# Minibinder edits against ribosomal protein uS8

The target was bacterial small ribosomal subunit protein uS8.

Target sequence: MSMTDPVADLLTRIRNVNVLGRKSVSAPYSRIKEQILSTLKREGFIADFRVEGEIPTKNLIIDLKYGPEGEMVIRRIDRVSSPGCRVYSSVADLPVIRDGQGIMVISTSHGILSDNEARQQNVGGELICQVY

Starting binder, the first baseline: MSEREAREMVERLFKLMRKLVKRLLKEANPYQKRLIKIVARNAEKAKDKITPEEAREYIKNALRVAGKSDEEIEREADKIMREAA

Predicted structure:
Amino acid sequence: MSMTDPVADLLTRIRNVNVLGRKSVSAPYSRIKEQILSTLKREGFIADFRVEGEIPTKNLIIDLKYGPEGEMVIRRIDRVSSPGCRVYSSVADLPVIRDGQGIMVISTSHGILSDNEARQQNVGGELICQVY
Amino acid sequence: MSEREAREMVERLFKLMRKLVKRLLKEANPYQKRLIKIVARNAEKAKDKITPEEAREYIKNALRVAGKSDEEIEREADKIMREAA
């Protein structure tokens, strides 16, 4: 078995811990994962994250977010673009998220952004994941 | 599978995927419609460069952005793979 999609691994770790209702999850560090988590935090889907450890062994520790009655804030988190199945879009083609129900996380020349941020900066890119 | 057989299977998979996309667009909300079209466009651009398994992943993506459950995605993808085989 090999790790052919480290981003998918991150999303799976979040999904698994989230459905169990646990407060935190760890994942091996990488810059793209950190940038994805930064976007999720800015958009209010996770409470926080931090980097622990030093090279060569660093981890991201992710504090998950739950509503007042324990409900999951991240209800669904799906990989869109993946190795062998890349999905790109211009900003003009991105749908407007209705009623603030979710975001698209996009890898752009300006960094990893939400669809709203990508629209504000007028950049398209690779559609990383969809978060509800 | 030979390279020729794989190529022919991808062609059949794309015929089935186009029918699926047409069906999904009828039931999708406006947000989902835009995502389904984006996925379909990217799949068409990649068609000549991908394997049957990669085509299967594009089919699954279309179902996913259309809001289908993981179980429905796998079931429908398996059905399409069998029909194309």

All structures and outcomes here were computed by a model, and none was tested experimentally.

## N61F

Binder N61, in helix 3, hydrogen-bonded to the backbone of target V80. With phenylalanine there, predicted affinity was about the same, and the baseline stayed. The ring lay against target V80, S81, C85 and V87, so broader packing may have offset the lost bond.

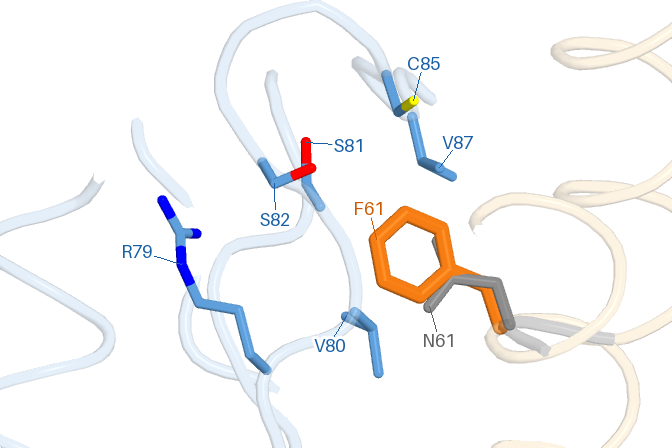
N61F near target V80, S81, C85 and V87, with the old side chain gray, the new one orange and target residues blue. The close-ups each come from a single predicted structure, whose polar contacts are dashed; the text follows the consensus of the predictions, so the two can differ.

## R34K

In helix 2, binder R34 hydrogen-bonded to the backbone of target A92 and D93 and rested against D93 and P95. The lysine mutant was about as likely to bind, by the model, and was not adopted. K34 kept only the P95 contact, suggesting that arginine's hydrogen bonds contributed little overall.

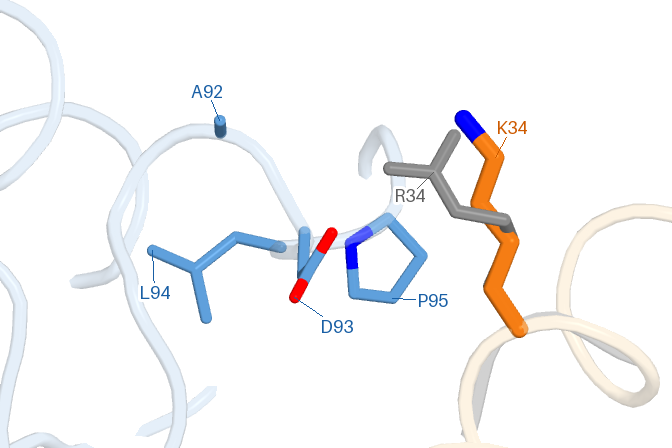
R34K beside target A92, D93, L94 and P95.

## I38L

Binder I38, in helix 2, sat against target S89 and D93. Leucine decreased predicted affinity, and the edit was dropped. L38 touched target V87 and S89 instead, and binder R34 lost its bond to the D93 backbone. The two side chains are equal in size, so isoleucine's branching probably fitted better.

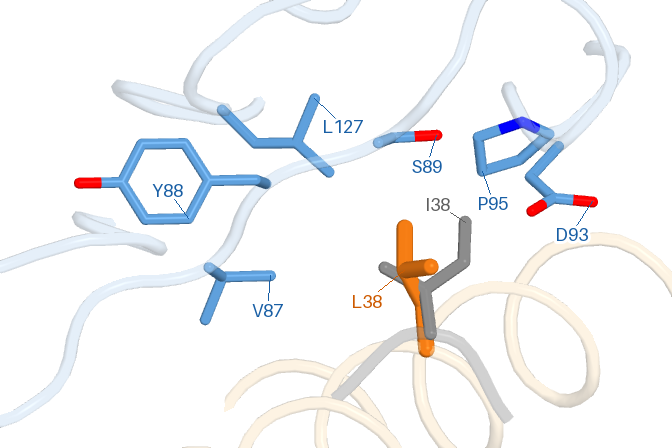
I38L among target V87, S89, D93 and P95.

## V65D

Binder V65, in helix 3, only grazed target Q130. The model rated the aspartate mutant far less likely to bind, so valine stayed. D65 also just brushed Q130, and the contacts do not explain so large a loss. A charge in place of a hydrophobic side chain may have been costly to bury or may have disturbed the binder's fold.

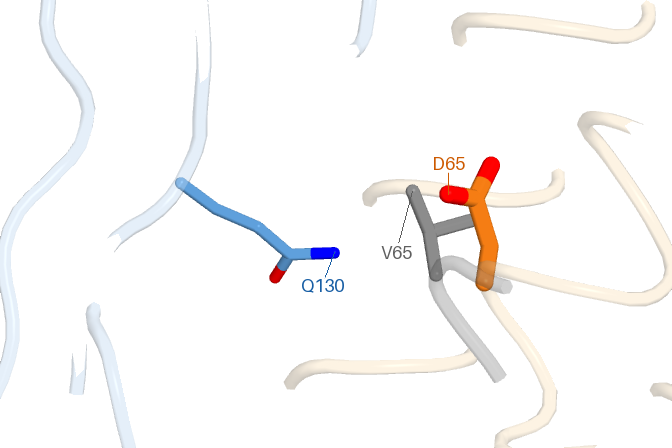
V65D near target Q130.

## I38W

This edit put tryptophan where binder I38 met target S89 and D93. Predicted affinity fell sharply, leaving the baseline in place. The model could not position this mutant reliably on the target. Together with the leucine result, this suggested a snug site, sensitive to shape and too small for an indole ring.

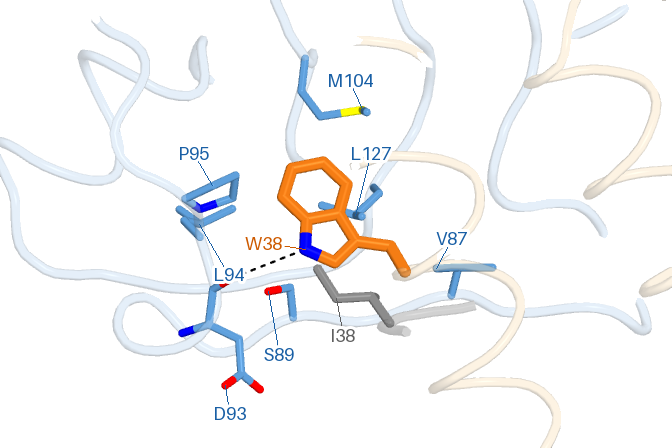
I38W with target S89, D93, P95 and M104.

## Y31F

Binder Y31, in helix 2, lay against target P95 and I97. Removing its hydroxyl brought a large decrease in predicted affinity, and tyrosine was retained. F31 still met P95 but touched target Q130 in place of I97. The hydroxyl may have helped orient the ring, although no hydrogen bond to the target had been seen for it.

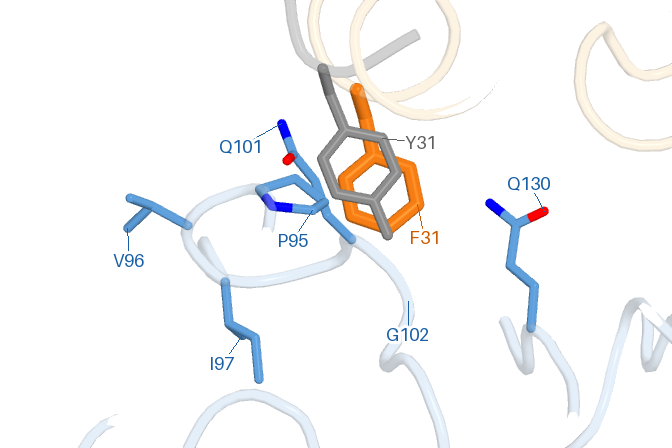
Y31F near target P95, I97 and Q130.

## R41K

Binder R41, in helix 2, formed a salt bridge with target D93. Lysine left predicted affinity essentially unchanged, so the baseline stood. K41 made the same bridge, which suggested that either positive side chain could serve.

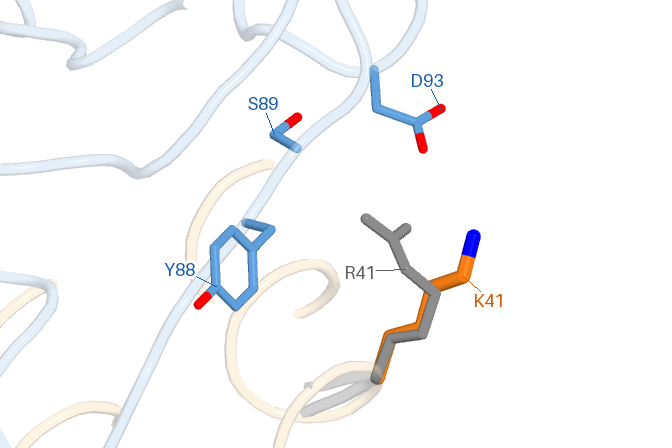
R41K beside target Y88, S89 and D93.

## R34Q

Neutral glutamine replaced binder R34, which bonded to the backbone of target A92 and D93 and touched P95. The modelled likelihood of binding hardly moved, and the edit was not kept. Q34 held on to P95 and hydrogen-bonded to the backbone of target V96. Apparently the position needed neither a charge nor arginine's particular bonds.

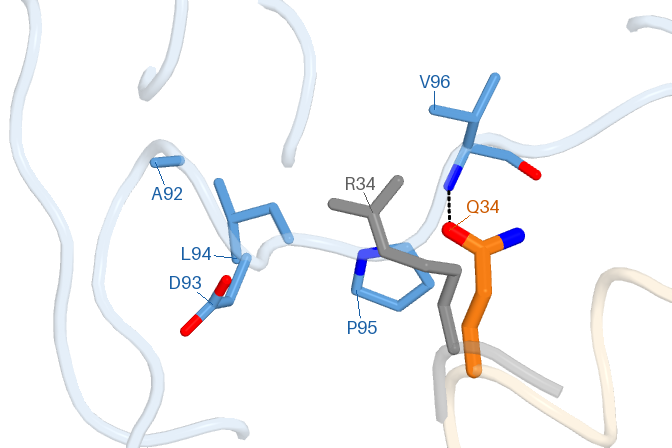
R34Q near target A92, D93, P95 and V96.

## Y58D

In helix 3, binder Y58 leaned on target C85 and hydrogen-bonded to the backbone of target R86. With aspartate, binding became much less likely in the model, and the mutant was set aside. No dependable binding arrangement emerged. A short, charged side chain probably could supply neither the ring's surface nor its reach.

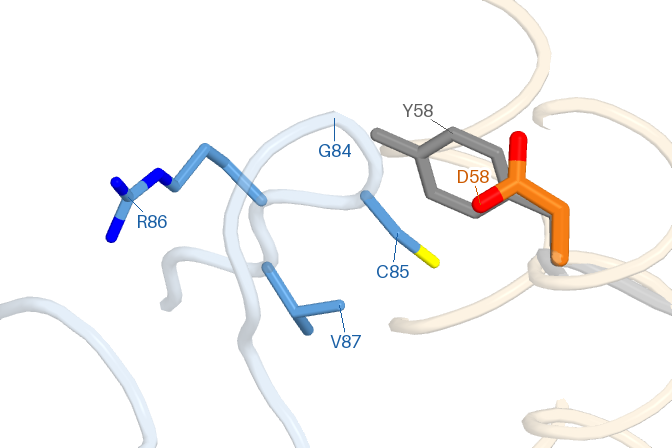
Y58D laid onto the earlier design's pose, with target G84, C85, R86 and V87.

## E54Q

Binder E54, in helix 3, touched target G84. Predicted affinity increased with glutamine, and this mutant became the baseline. Q54 contacted both G84 and C85. A neutral amide of similar size may suit this uncharged stretch of the target's loop, since it is easier to shield from water than a carboxylate.

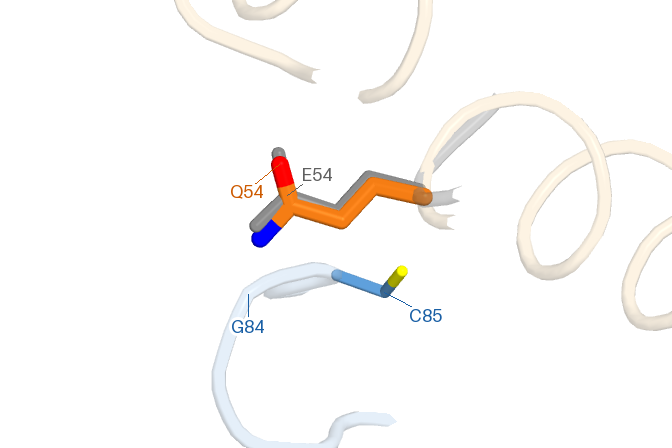
E54Q beside target G84 and C85.

## R64T

On the E54Q baseline, binder R64 in helix 3 rested against target D78. The threonine mutant was more likely to bind, by the model, and was carried forward. T64 still touched D78, while binder D70 gained a salt bridge with target R76 and binder Y31 shifted from target I97 to Q101. Removing a long, positive side chain near target R76 and R79 may have eased repulsion and let the new bridge form.

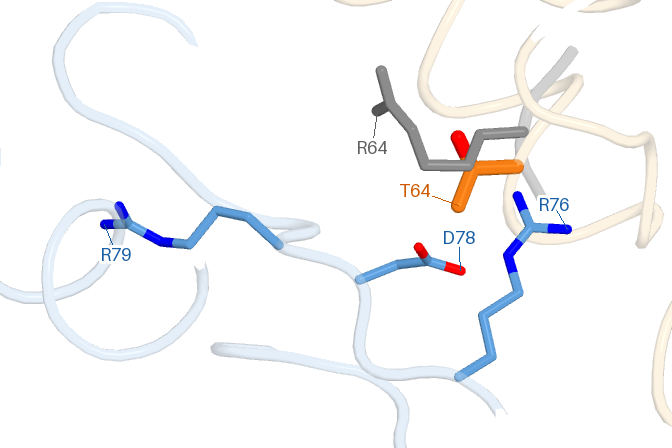
R64T near target R76, D78 and R79.

## N42Q

Binder N42, in helix 2, contacted target V87 and Y88 and hydrogen-bonded to the Y88 backbone. Lengthening it to glutamine greatly decreased predicted affinity, so E54Q/R64T remained the baseline. Q42 kept the same contacts, which leaves the loss largely unexplained. The extra methylene may have nudged the helix, as binder R34 lost a bond to the backbone of target L94.

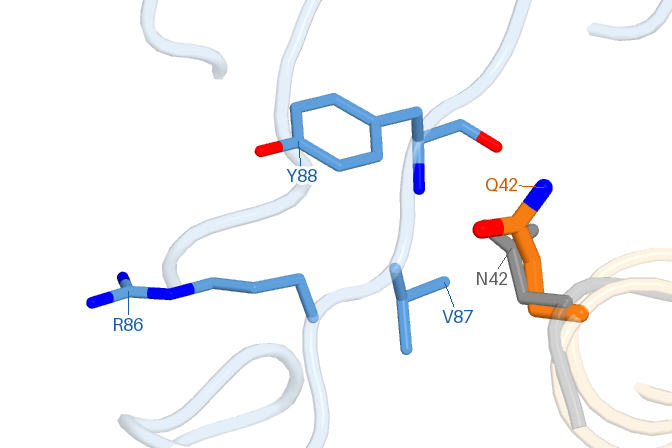
N42Q beside target R86, V87 and Y88.

## N42D

Aspartate replaced binder N42, the amide bonded to the backbone of target Y88. This mutant was far less likely to bind in the model and was discarded. D42 bonded to target N16 instead, and binder K68 lost its backbone bond to target R76, pointing to a different binding arrangement. Aspartate has asparagine's length but cannot donate a hydrogen bond, so the site seemed to need both the length and the amide.

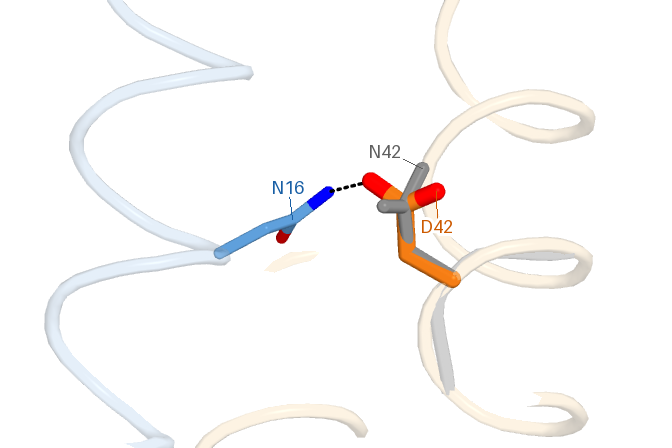
N42D near target N16, with the old binder laid onto the new pose.

## P30E

Binder P30, in helix 2, had no consistent contact with the target. Glutamate raised predicted affinity, making P30E/E54Q/R64T the baseline. E30 had no consistent contact either, though its neighbor Y31 returned from target Q101 to I97 and binder N42 stopped resting against target Y88. The contacts offer no clear explanation, but the edit may have subtly reshaped the helix around Y31.

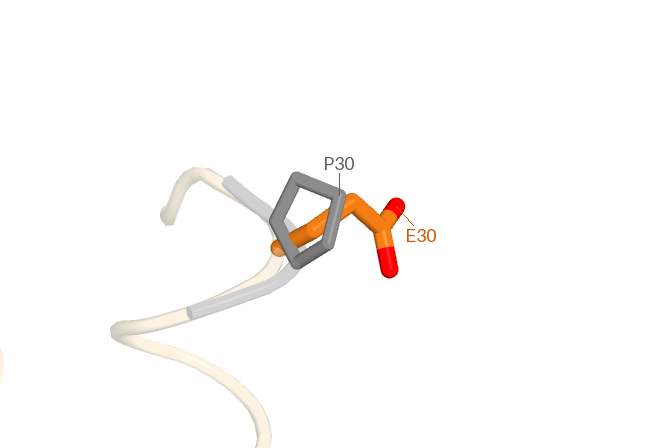
P30E, with no target residue close enough to be drawn.

## Y58V

Valine replaced binder Y58, which met target C85 and bonded to the backbone of target R86. Predicted affinity decreased, and the baseline held. V58 touched C85 but made no bond to R86. Binder Q54 and E57 lost their C85 contacts, and Q54 also lost a bond to the target's G84 backbone. As with aspartate, a short side chain seemed unable to hold this loop, though valine preserved some packing.

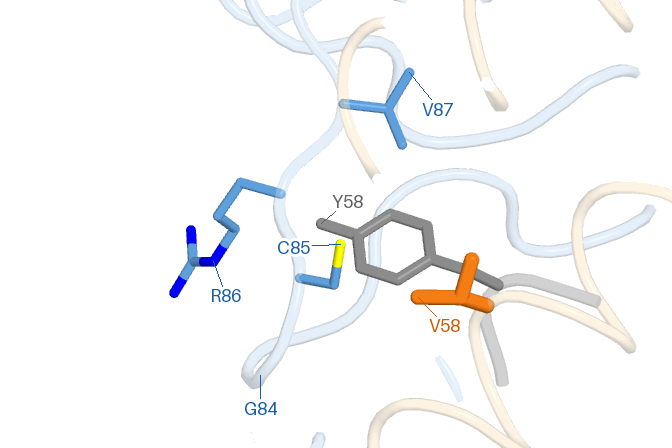
Y58V with target G84, C85, R86 and V87.

## L35V

Binder L35, in helix 2, nestled against target P95 and M104. Shortening it to valine caused a steep drop in predicted affinity, so leucine stayed. V35 touched the same residues, while binder Y31 lost contact with target R98. Valine probably filled this hydrophobic patch less completely, and it is also less favorable in a helix.

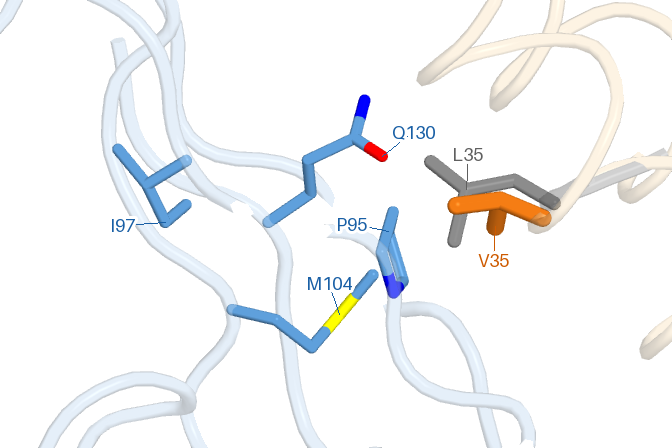
L35V near target P95, I97, M104 and Q130.

## The final design

The best design was P30E/E54Q/R64T. The model placed its interface with confidence and rated it far more likely to bind than the starting binder.

Final sequence: MSEREAREMVERLFKLMRKLVKRLLKEANEYQKRLIKIVARNAEKAKDKITPEQAREYIKNALTVAGKSDEEIEREADKIMREAA

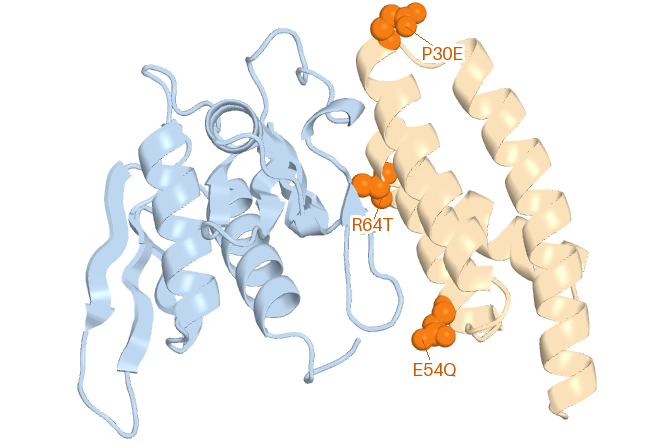
The final complex, with the target pale blue, the binder pale orange and side chains that differ from the start shown as orange spheres.

## What uS8 wants from a binder

On binder helix 2, the predictions favor tyrosine at 31 against target P95 and I97, leucine at 35 against P95 and M104, and isoleucine at 38 against S89 and D93. They also favor asparagine at 42, bonded to the target's Y88 backbone. Even conservative edits at these positions lowered predicted affinity. Binder position 41 accepted arginine or lysine opposite target D93, and 34 accepted arginine, lysine or glutamine.

On binder helix 3, the predictions favor tyrosine at 58 and neutral glutamine at 54 along the target's G84–R86 loop, with threonine at 64 beside target D78. Binder position 61 tolerated asparagine or phenylalanine. Away from direct contact, glutamate was preferred to proline at binder position 30.

The predictions argue against aspartate at binder positions 42, 58 and 65, extra length at 42, a bulky ring at 38, and shorter side chains at 35 and 58.